The target is a MerR family transcriptional regulator from Desulfovibrio, possibly a single domain of it.

Target sequence: MRIGEVAKISRCPAVTIRYYEKIGLLPNAKRTASNYRIYDQNDLERLRFIRHCRNHGMSLADIEKLLSLKDDDGVLHDGDIVAIVESHRKNIKAQIASLTALLRKLDDLVADPAGGKEKGDRIMETLGAPCPACSDYARFPHDPS

Starting minibinder sequence: PSPKELQLEKMLAINKEILDEAKETGELGLTIEEVKGQIFAPLLRFVLENGLSVDAFKKRFPEVMNQ

Folding the sequences together gives this model.
Amino acid sequence: MRIGEVAKISRCPAVTIRYYEKIGLLPNAKRTASNYRIYDQNDLERLRFIRHCRNHGMSLADIEKLLSLKDDDGVLHDGDIVAIVESHRKNIKAQIASLTALLRKLDDLVADPAGGKEKGDRIMETLGAPCPACSDYARFPHDPS
Amino acid sequence: PSPKELQLEKMLAINKEILDEAKETGELGLTIEEVKGQIFAPLLRFVLENGLSVDAFKKRFPEVMNQ
């Protein structure tokens, strides 16, 4: 499969596939005699695994750890896998707290009786300000590339 | 440099290599919208979220200043 095909099937943008190759999450693609990158079924399965983990909000660093455990002669160390999942659960809890704090701020801003331009300016200022309770801010579910 | 500044420099270098390879080979076939959405917007978001200077980004991608 060429990169355009594998990008469609995996629902992973072509640039993101190339980014994963550059950082070592995906093995470098083999080349055809015409010097085109070619991806096989194993590449597709690896991309789908990476995308599913990213959709659950998992960091690329934690995904790399999971992939290295899977690659190590097929021996899975359950304790190591559980530790990675626990780290991710902690990050998800932090994201929930941060989004909750943001939602409360937005509720307060919308409920503010002040009107017109001054209310809009305060909303923009509040959205741009640092938030100690939001310091572990939400992560996007998709790879920022 | 901070850990986030080092991470930004790595992200910039990798994305620059991808774009330069795509320009030379044409393999990725990126549209302007795809470049903006897949490369520039995520990088600029990382800069803004971490309070970093945009100077490193502008140095690596000077063409963005024309838009």
């Amino acid at each position: 499969m060429r990169i355009g095909e594998v990008a469609k099937i995996s629902r992973c943008p072509a640039v993101t596939i190339r980014y994963y190759e550059k950082i070592g999450l995906l093995p470098n693609a083999k080349r055809t005699a015409s010097n085109y990158r070619i991806y096989d079924q194993n590449d597709l399965e690896r991309l789908r695994f990476i995308r599913h983990c990213r959709n659950h909000g998992m960091s690329l660093a934690d995904i790399e750890k999971l992939l290295s455990l899977k690659d190590d002669d097929g021996v899975l160390h359950d304790g190591d896998i559980v530790a990675i999942v626990e780290s991710h659960r902690k990050n998800i809890k932090a994201q929930i707290a941060s989004l909750t704090a943001l939602l409360r701020k937005l509720d307060d801003l919308v409920a503010d009786p002040a009107g017109g331009k001054e209310k809009g300016d305060r909303i923009m200022e509040t959205l741009g300000a640092p938030c100690p309770a939001c310091s572990d801010y939400a992560r996007f579910p998709h790879d920022p590339s | 440099p901070s850990p986030k500044e080092l991470q930004l420099e790595k992200m910039l270098a990798i994305n620059k290599e991808i774009l330069d390879e795509a320009k030379e080979t044409g393999e990725l076939g990126l549209t302007i919208e795809e470049v903006k959405g897949q490369i520039f917007a995520p990088l600029l978001r990382f800069v803004l979220e971490n309070g970093l200077s945009v100077d490193a980004f502008k140095k690596r991608f000077p063409e963005v200043m024309n838009q």

All structures and binding changes described here were computed predictions, not laboratory measurements.

## Step 1: positions 4, 18 and 21

Substituting K to N at position 4, I to V at 18 and E to R at 21, all in the binder's first helix, was predicted to weaken the grip relative to the starting design. The variant could not be placed confidently. Originally, binder K4 had no steady contact, I18 lay against target R18, Y19 and K22, and E21 formed salt bridges with target R18, K22 and R37. Arginine probably brought repulsion to that positive patch.

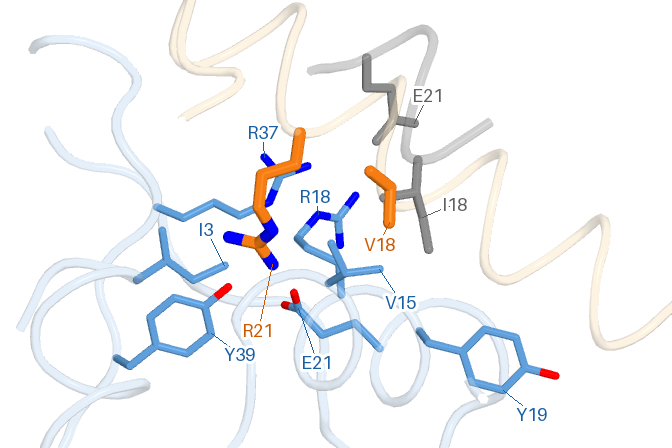
I18V and E21R overlaid on the earlier pose near target R18, Y19 and R37, with old side chains gray, new ones orange and target residues blue. Dashes in these pictures mark polar contacts in a single prediction; the description keeps to bonds found in a majority of the models.

## Step 2: positions 27 and 28

With E to T at position 27 and L to F at 28, predicted recognition was poorer than in the starting design. Its pose was uncertain. In the binder's loop, E27 had paired with target R37 and hydrogen-bonded to its backbone, while L28 touched target I3, A14 and R18. Threonine lacks the charge for that pairing, and phenylalanine may have fitted poorly.

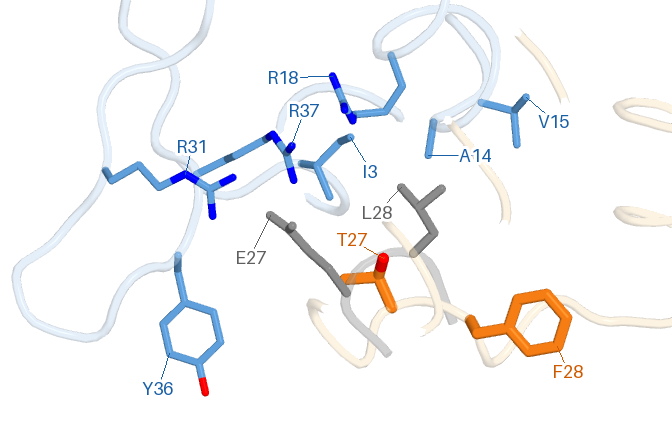
E27T and L28F overlaid on the earlier pose near target I3, A14, R18 and R37.

## Step 3: positions 21 and 45

Versus the starting design, E to K at position 21 with R to Y at 45 was predicted to bind worse. No reliable pose emerged. Binder R45, in the second helix, had rested on target F140. As in step 1, a positive side chain replaced E21, suggesting that the target's basic patch preferred an acid.

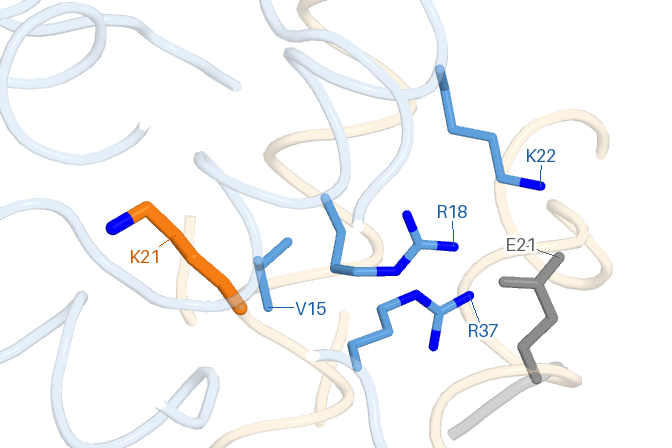
E21K overlaid on the earlier pose near target R18, K22 and R37.

## Step 4: positions 12 and 18

L to F at position 12 and I to V at 18 yielded a binder predicted to grip far more firmly than the starting design. Neither side chain at position 12, in the first helix, touched the target steadily. V18 kept target R18 and K22 but exchanged Y19 for V15. The pose shifted: binder N15 reached target Y19, V35 met target V15, and Q38 hydrogen-bonded to the backbone of target A14.

This reseating may explain the gain, though neither substitution was tested alone. Both were carried forward in what became the best design so far.

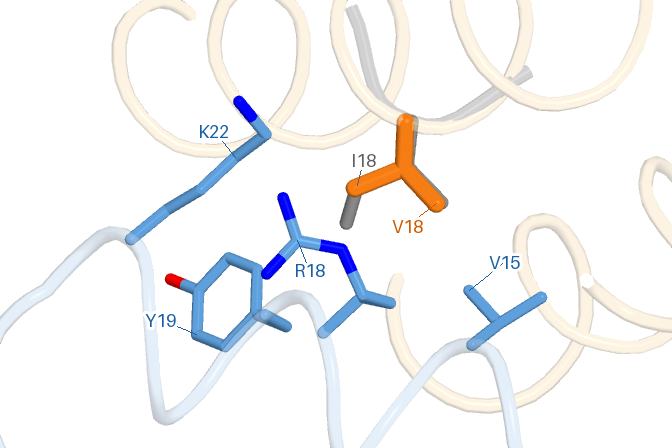
I18V beside target V15, R18, Y19 and K22.

## Step 5: positions 15, 18 and 42

With N to F at position 15, V back to I at 18 and P to F at 42, predicted recognition improved over the best design so far. Binder F15 covered target V15 as well as Y19, and I18 regained Y19 in place of V15. In the second helix, P42 had touched target S145, whereas F42 lay against T16, Y19 and Y20.

The pose shifted again. Binder L28 met target R18 and E49 formed a salt bridge with target R54, while E17 stopped packing against target K22 but still paired with its charge. The new rings plausibly buried more nonpolar surface around target Y19, although individual contributions were unresolved. All three substitutions were kept in the new best design so far.

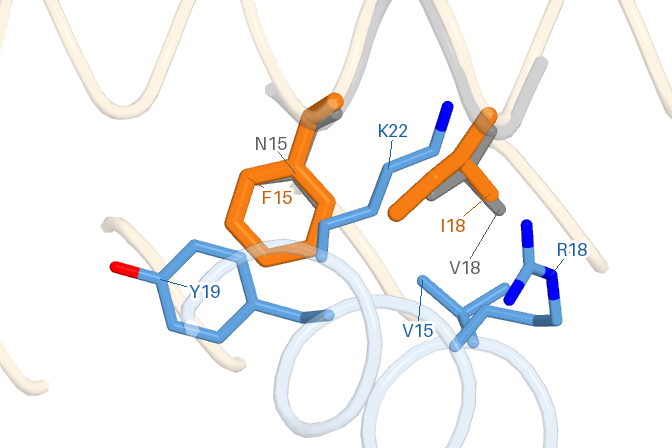
V18I and N15F beside target V15, R18, Y19 and K22.

## Step 6: positions 15, 18 and 28

Versus the best design so far, F to A at position 15, I to M at 18 and L to M at 28 were together predicted to bind worse. Alanine lost the ring's contacts with target V15 and Y19, the likeliest cost. Binder M18 kept isoleucine's partners, and M28 retained target R18 while trading I3 for A14 and V15. Binder I39 replaced V35 against target V15.

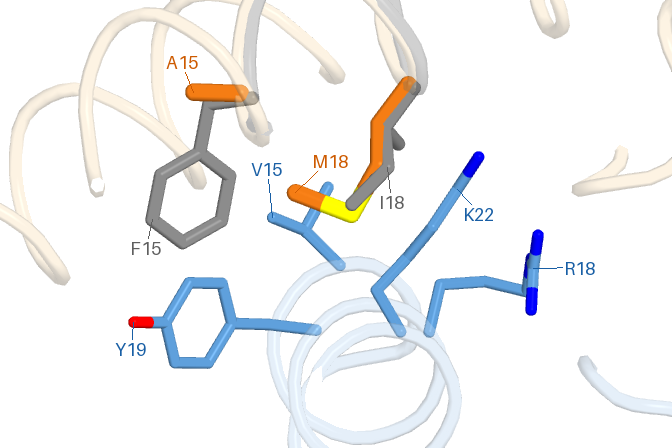
I18M and F15A near target V15, R18, Y19 and K22, with the old binder laid onto the new pose.

## Step 7: positions 17, 30 and 45

E to Y at position 17, L to E at 30 and R to Y at 45 gave a binder predicted to grip far less firmly than the best design so far. Its placement was unresolved. The substitutions removed binder E17's salt bridge with target K22 and put a charge where loop residue L30 had grazed target A14. Binder R45 had hydrogen-bonded to the backbone of target R54 despite their like charges. Any of these changes could have mattered.

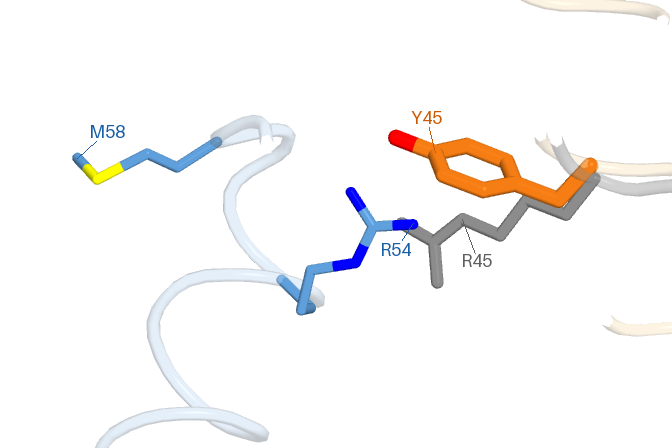
R45Y overlaid on the earlier pose near target R54 and M58.

## Step 8: positions 17, 35 and 49

With E to F at position 17, V to Y at 35 and E to L at 49, predicted recognition was much poorer than in the best design so far. There was no dependable pose. Neutral replacements could not sustain the salt bridges to target K22 and R54, and tyrosine may have crowded the spot where binder V35, in the second helix, met target V15.

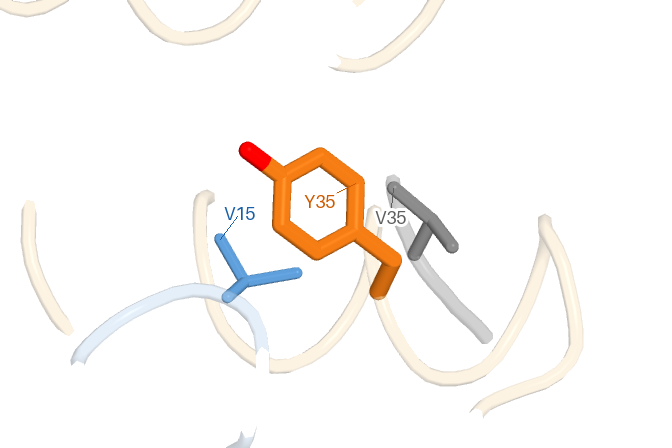
V35Y overlaid on the earlier pose beside target V15.

## Step 9: positions 27, 28 and 35

Against the best design so far, E to Y at position 27, L to W at 28 and V to W at 35 were predicted to bind far worse. Binder E27 had formed salt bridges with target R31 and R37, but tyrosine only brushed R37. W28 kept target I3 and lost R18, while W35 touched target A14 as well as V15.

Binder Q38 lost target P13 and its hydrogen bond to A14. New contacts from binder E21 to target R37 and I39 to target V15 apparently could not offset the disrupted polar anchoring.

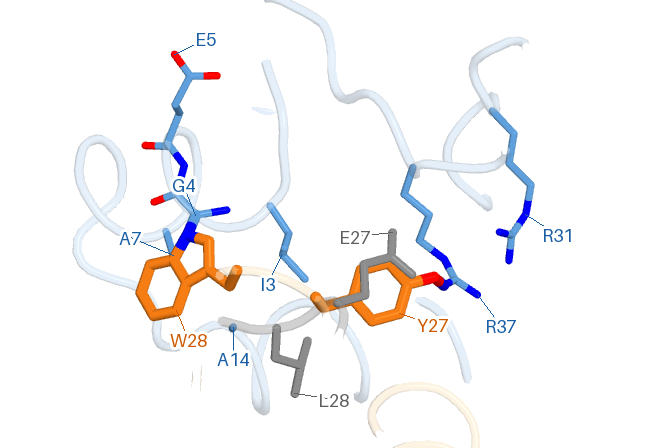
L28W and E27Y near target I3, A14, R31 and R37.

## Step 10: positions 28 and 38

L to A at position 28 and Q to K at 38 produced a binder expected to hold far less firmly than the best design so far. Alanine gave up target I3 and R18 and just grazed A14. Binder Q38, in the second helix, had touched target P13 and V15 and hydrogen-bonded to the backbone of A14 and V15. Lysine kept only P13, perhaps because it cannot accept hydrogen bonds as an amide does.

Binder E27 also lost its bridge to target R31 and its packing against R37. Extra packing by binder E17, I18 and I39 did not appear to compensate.

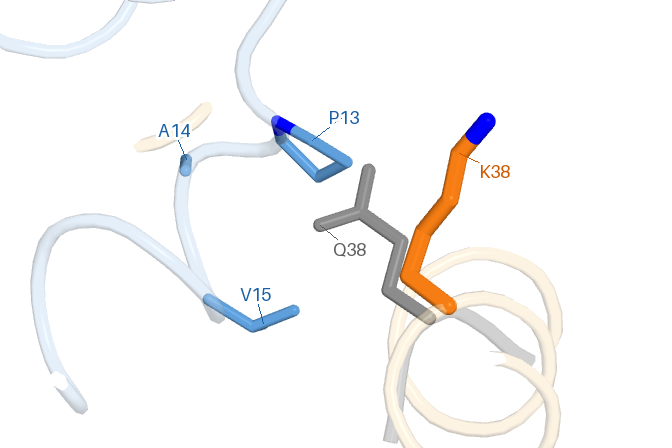
Q38K beside target P13, A14 and V15.

## Step 11: positions 27, 38 and 49

With E to A at position 27, Q to A at 38 and E to S at 49, predicted recognition fell far below that of the best design so far. The model found no convincing arrangement. These short side chains presumably forfeited both the salt bridges to target R31, R37 and R54 and the hydrogen bonds to target A14 and V15.

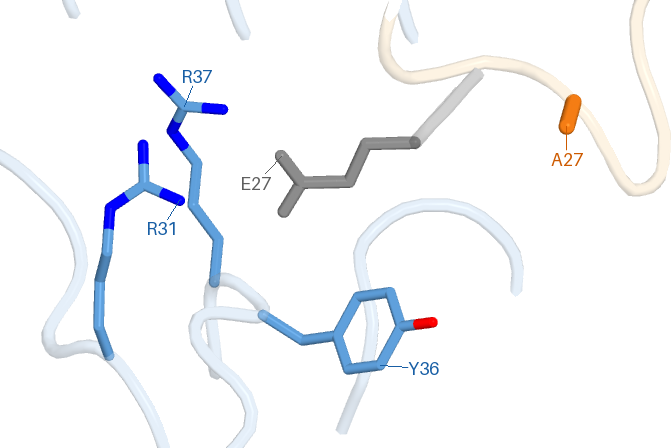
E27A overlaid on the earlier pose near target R31, Y36 and R37.

## Step 12: positions 18, 42 and 45

Versus the best design so far, I to Y at position 18, F to N at 42 and R to W at 45 were predicted to bind much worse. The binding geometry remained doubtful. Tyrosine may have been too large beside target R18, Y19 and K22, while asparagine offered little nonpolar surface to target Y19 and Y20. Tryptophan also replaced the arginine that had reached the backbone of target R54.

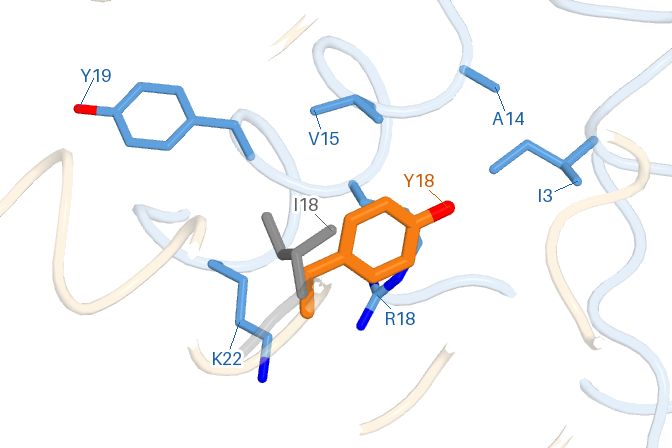
I18Y overlaid on the earlier pose near target R18, Y19 and K22.

## Step 13: positions 27 and 49

E to R at position 27 and E to M at 49 yielded a far weaker predicted grip than the best design so far. No pose was trustworthy. Arginine would have faced like charges on target R31 and R37, and methionine could not form a salt bridge with target R54.

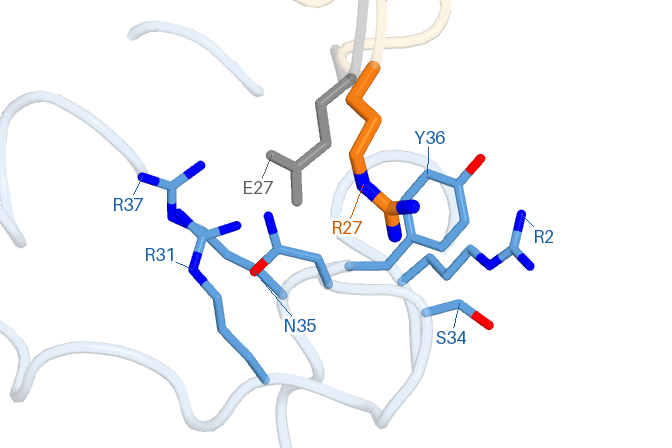
E27R overlaid on the earlier pose near target R31, Y36 and R37.

## Step 14: positions 42 and 49

With F to Y at position 42 and E to R at 49, predicted recognition about equalled that of the best design so far, which was retained. Binder Y42 kept target T16 and Y19, exchanging Y20 for packing and a backbone hydrogen bond at S145. R49 replaced the salt bridge to target R54 with a nearby like charge, while binder R45's similar clash disappeared and I39 met target V15.

Gains and losses may have cancelled. The E49 bridge seemed dispensable here, pointing toward position 27 as the larger problem in step 13.

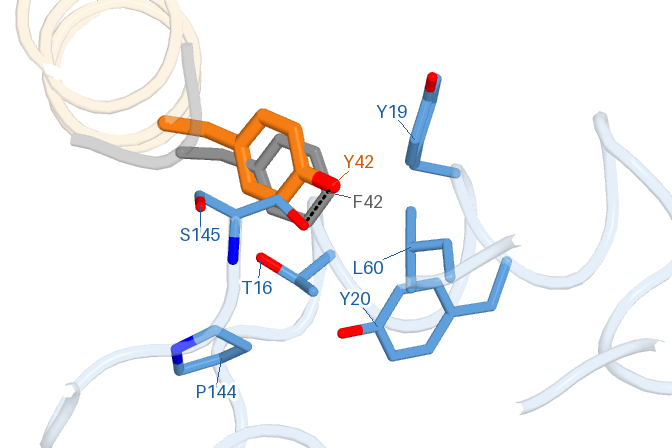
F42Y near target T16, Y19, Y20 and S145.

## Step 15: positions 17 and 35

Versus the best design so far, E to W at position 17 with V to W at 35 was predicted to bind far worse. The variant had no well-defined placement. It removed the acid facing target K22 and added bulk beside target V15, and either could have been responsible.

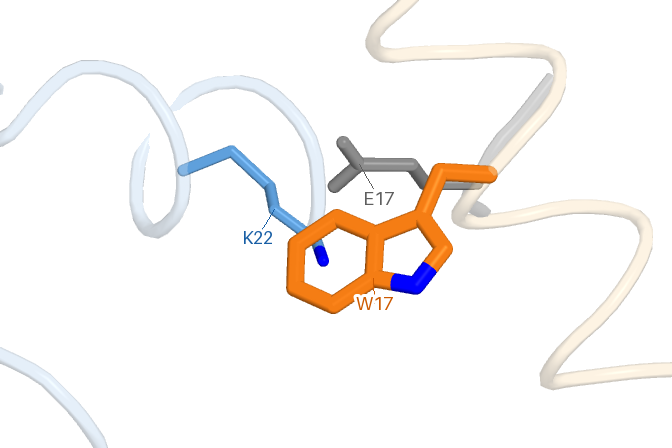
E17W overlaid on the earlier pose beside target K22.

## Step 16: positions 17 and 42

E to Y at position 17 and F to Y at 42 gave a binder predicted to grip far less firmly than the best design so far. Its pose was again unreliable. Since binder Y42 had been tolerated in step 14, albeit alongside R49, suspicion fell on the aromatic ring replacing E17's salt bridge to target K22.

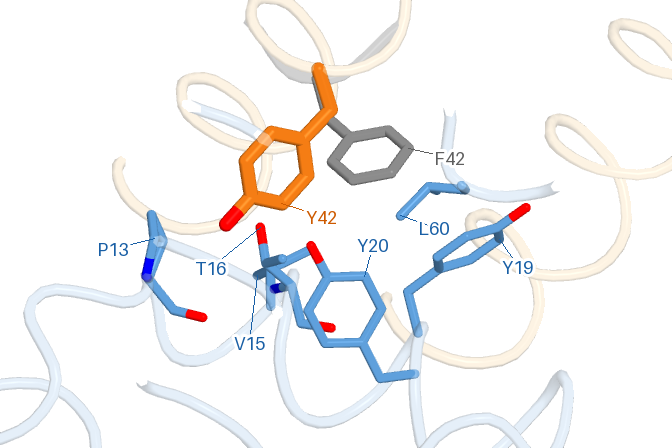
F42Y overlaid on the earlier pose near target T16, Y19 and Y20.

## What the predictions favor

The best design overall came from step 5. It differed from the start by L to F at position 12, N to F at 15 and P to F at 42, and had a confidently modelled interface and far better predicted binding.

Final sequence: PSPKELQLEKMFAIFKEILDEAKETGELGLTIEEVKGQIFAFLLRFVLENGLSVDAFKKRFPEVMNQ

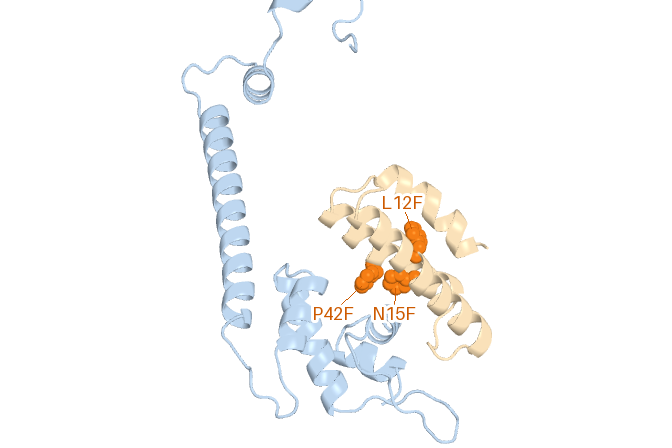
The final complex, with the target pale blue, the binder pale orange and side chains that differ from the start as orange spheres.

The predictions favor nonpolar cover for target V15, Y19 and Y20: aromatic rings at binder positions 15 and 42, a branched aliphatic residue at 18 and a compact valine at 35, with M11 and I14 also against Y19. They favor leucine at 28 beside target I3 and R18, and glutamine at 38 to hydrogen-bond with the backbone of target A14 and V15. F12 accompanied the largest gain, but contacts did not explain its role.

Around this core, they favor glutamates at binder positions 17, 21 and 27, facing target K22, R18, R31 and R37. Near target R54, position 49 appeared more forgiving. They disfavor positive charges at 21 and 27, aromatic rings at 17, 28, 35 and 45, and small side chains at 15, 28 and 38. Because substitutions were always combined, each preference remains an inference.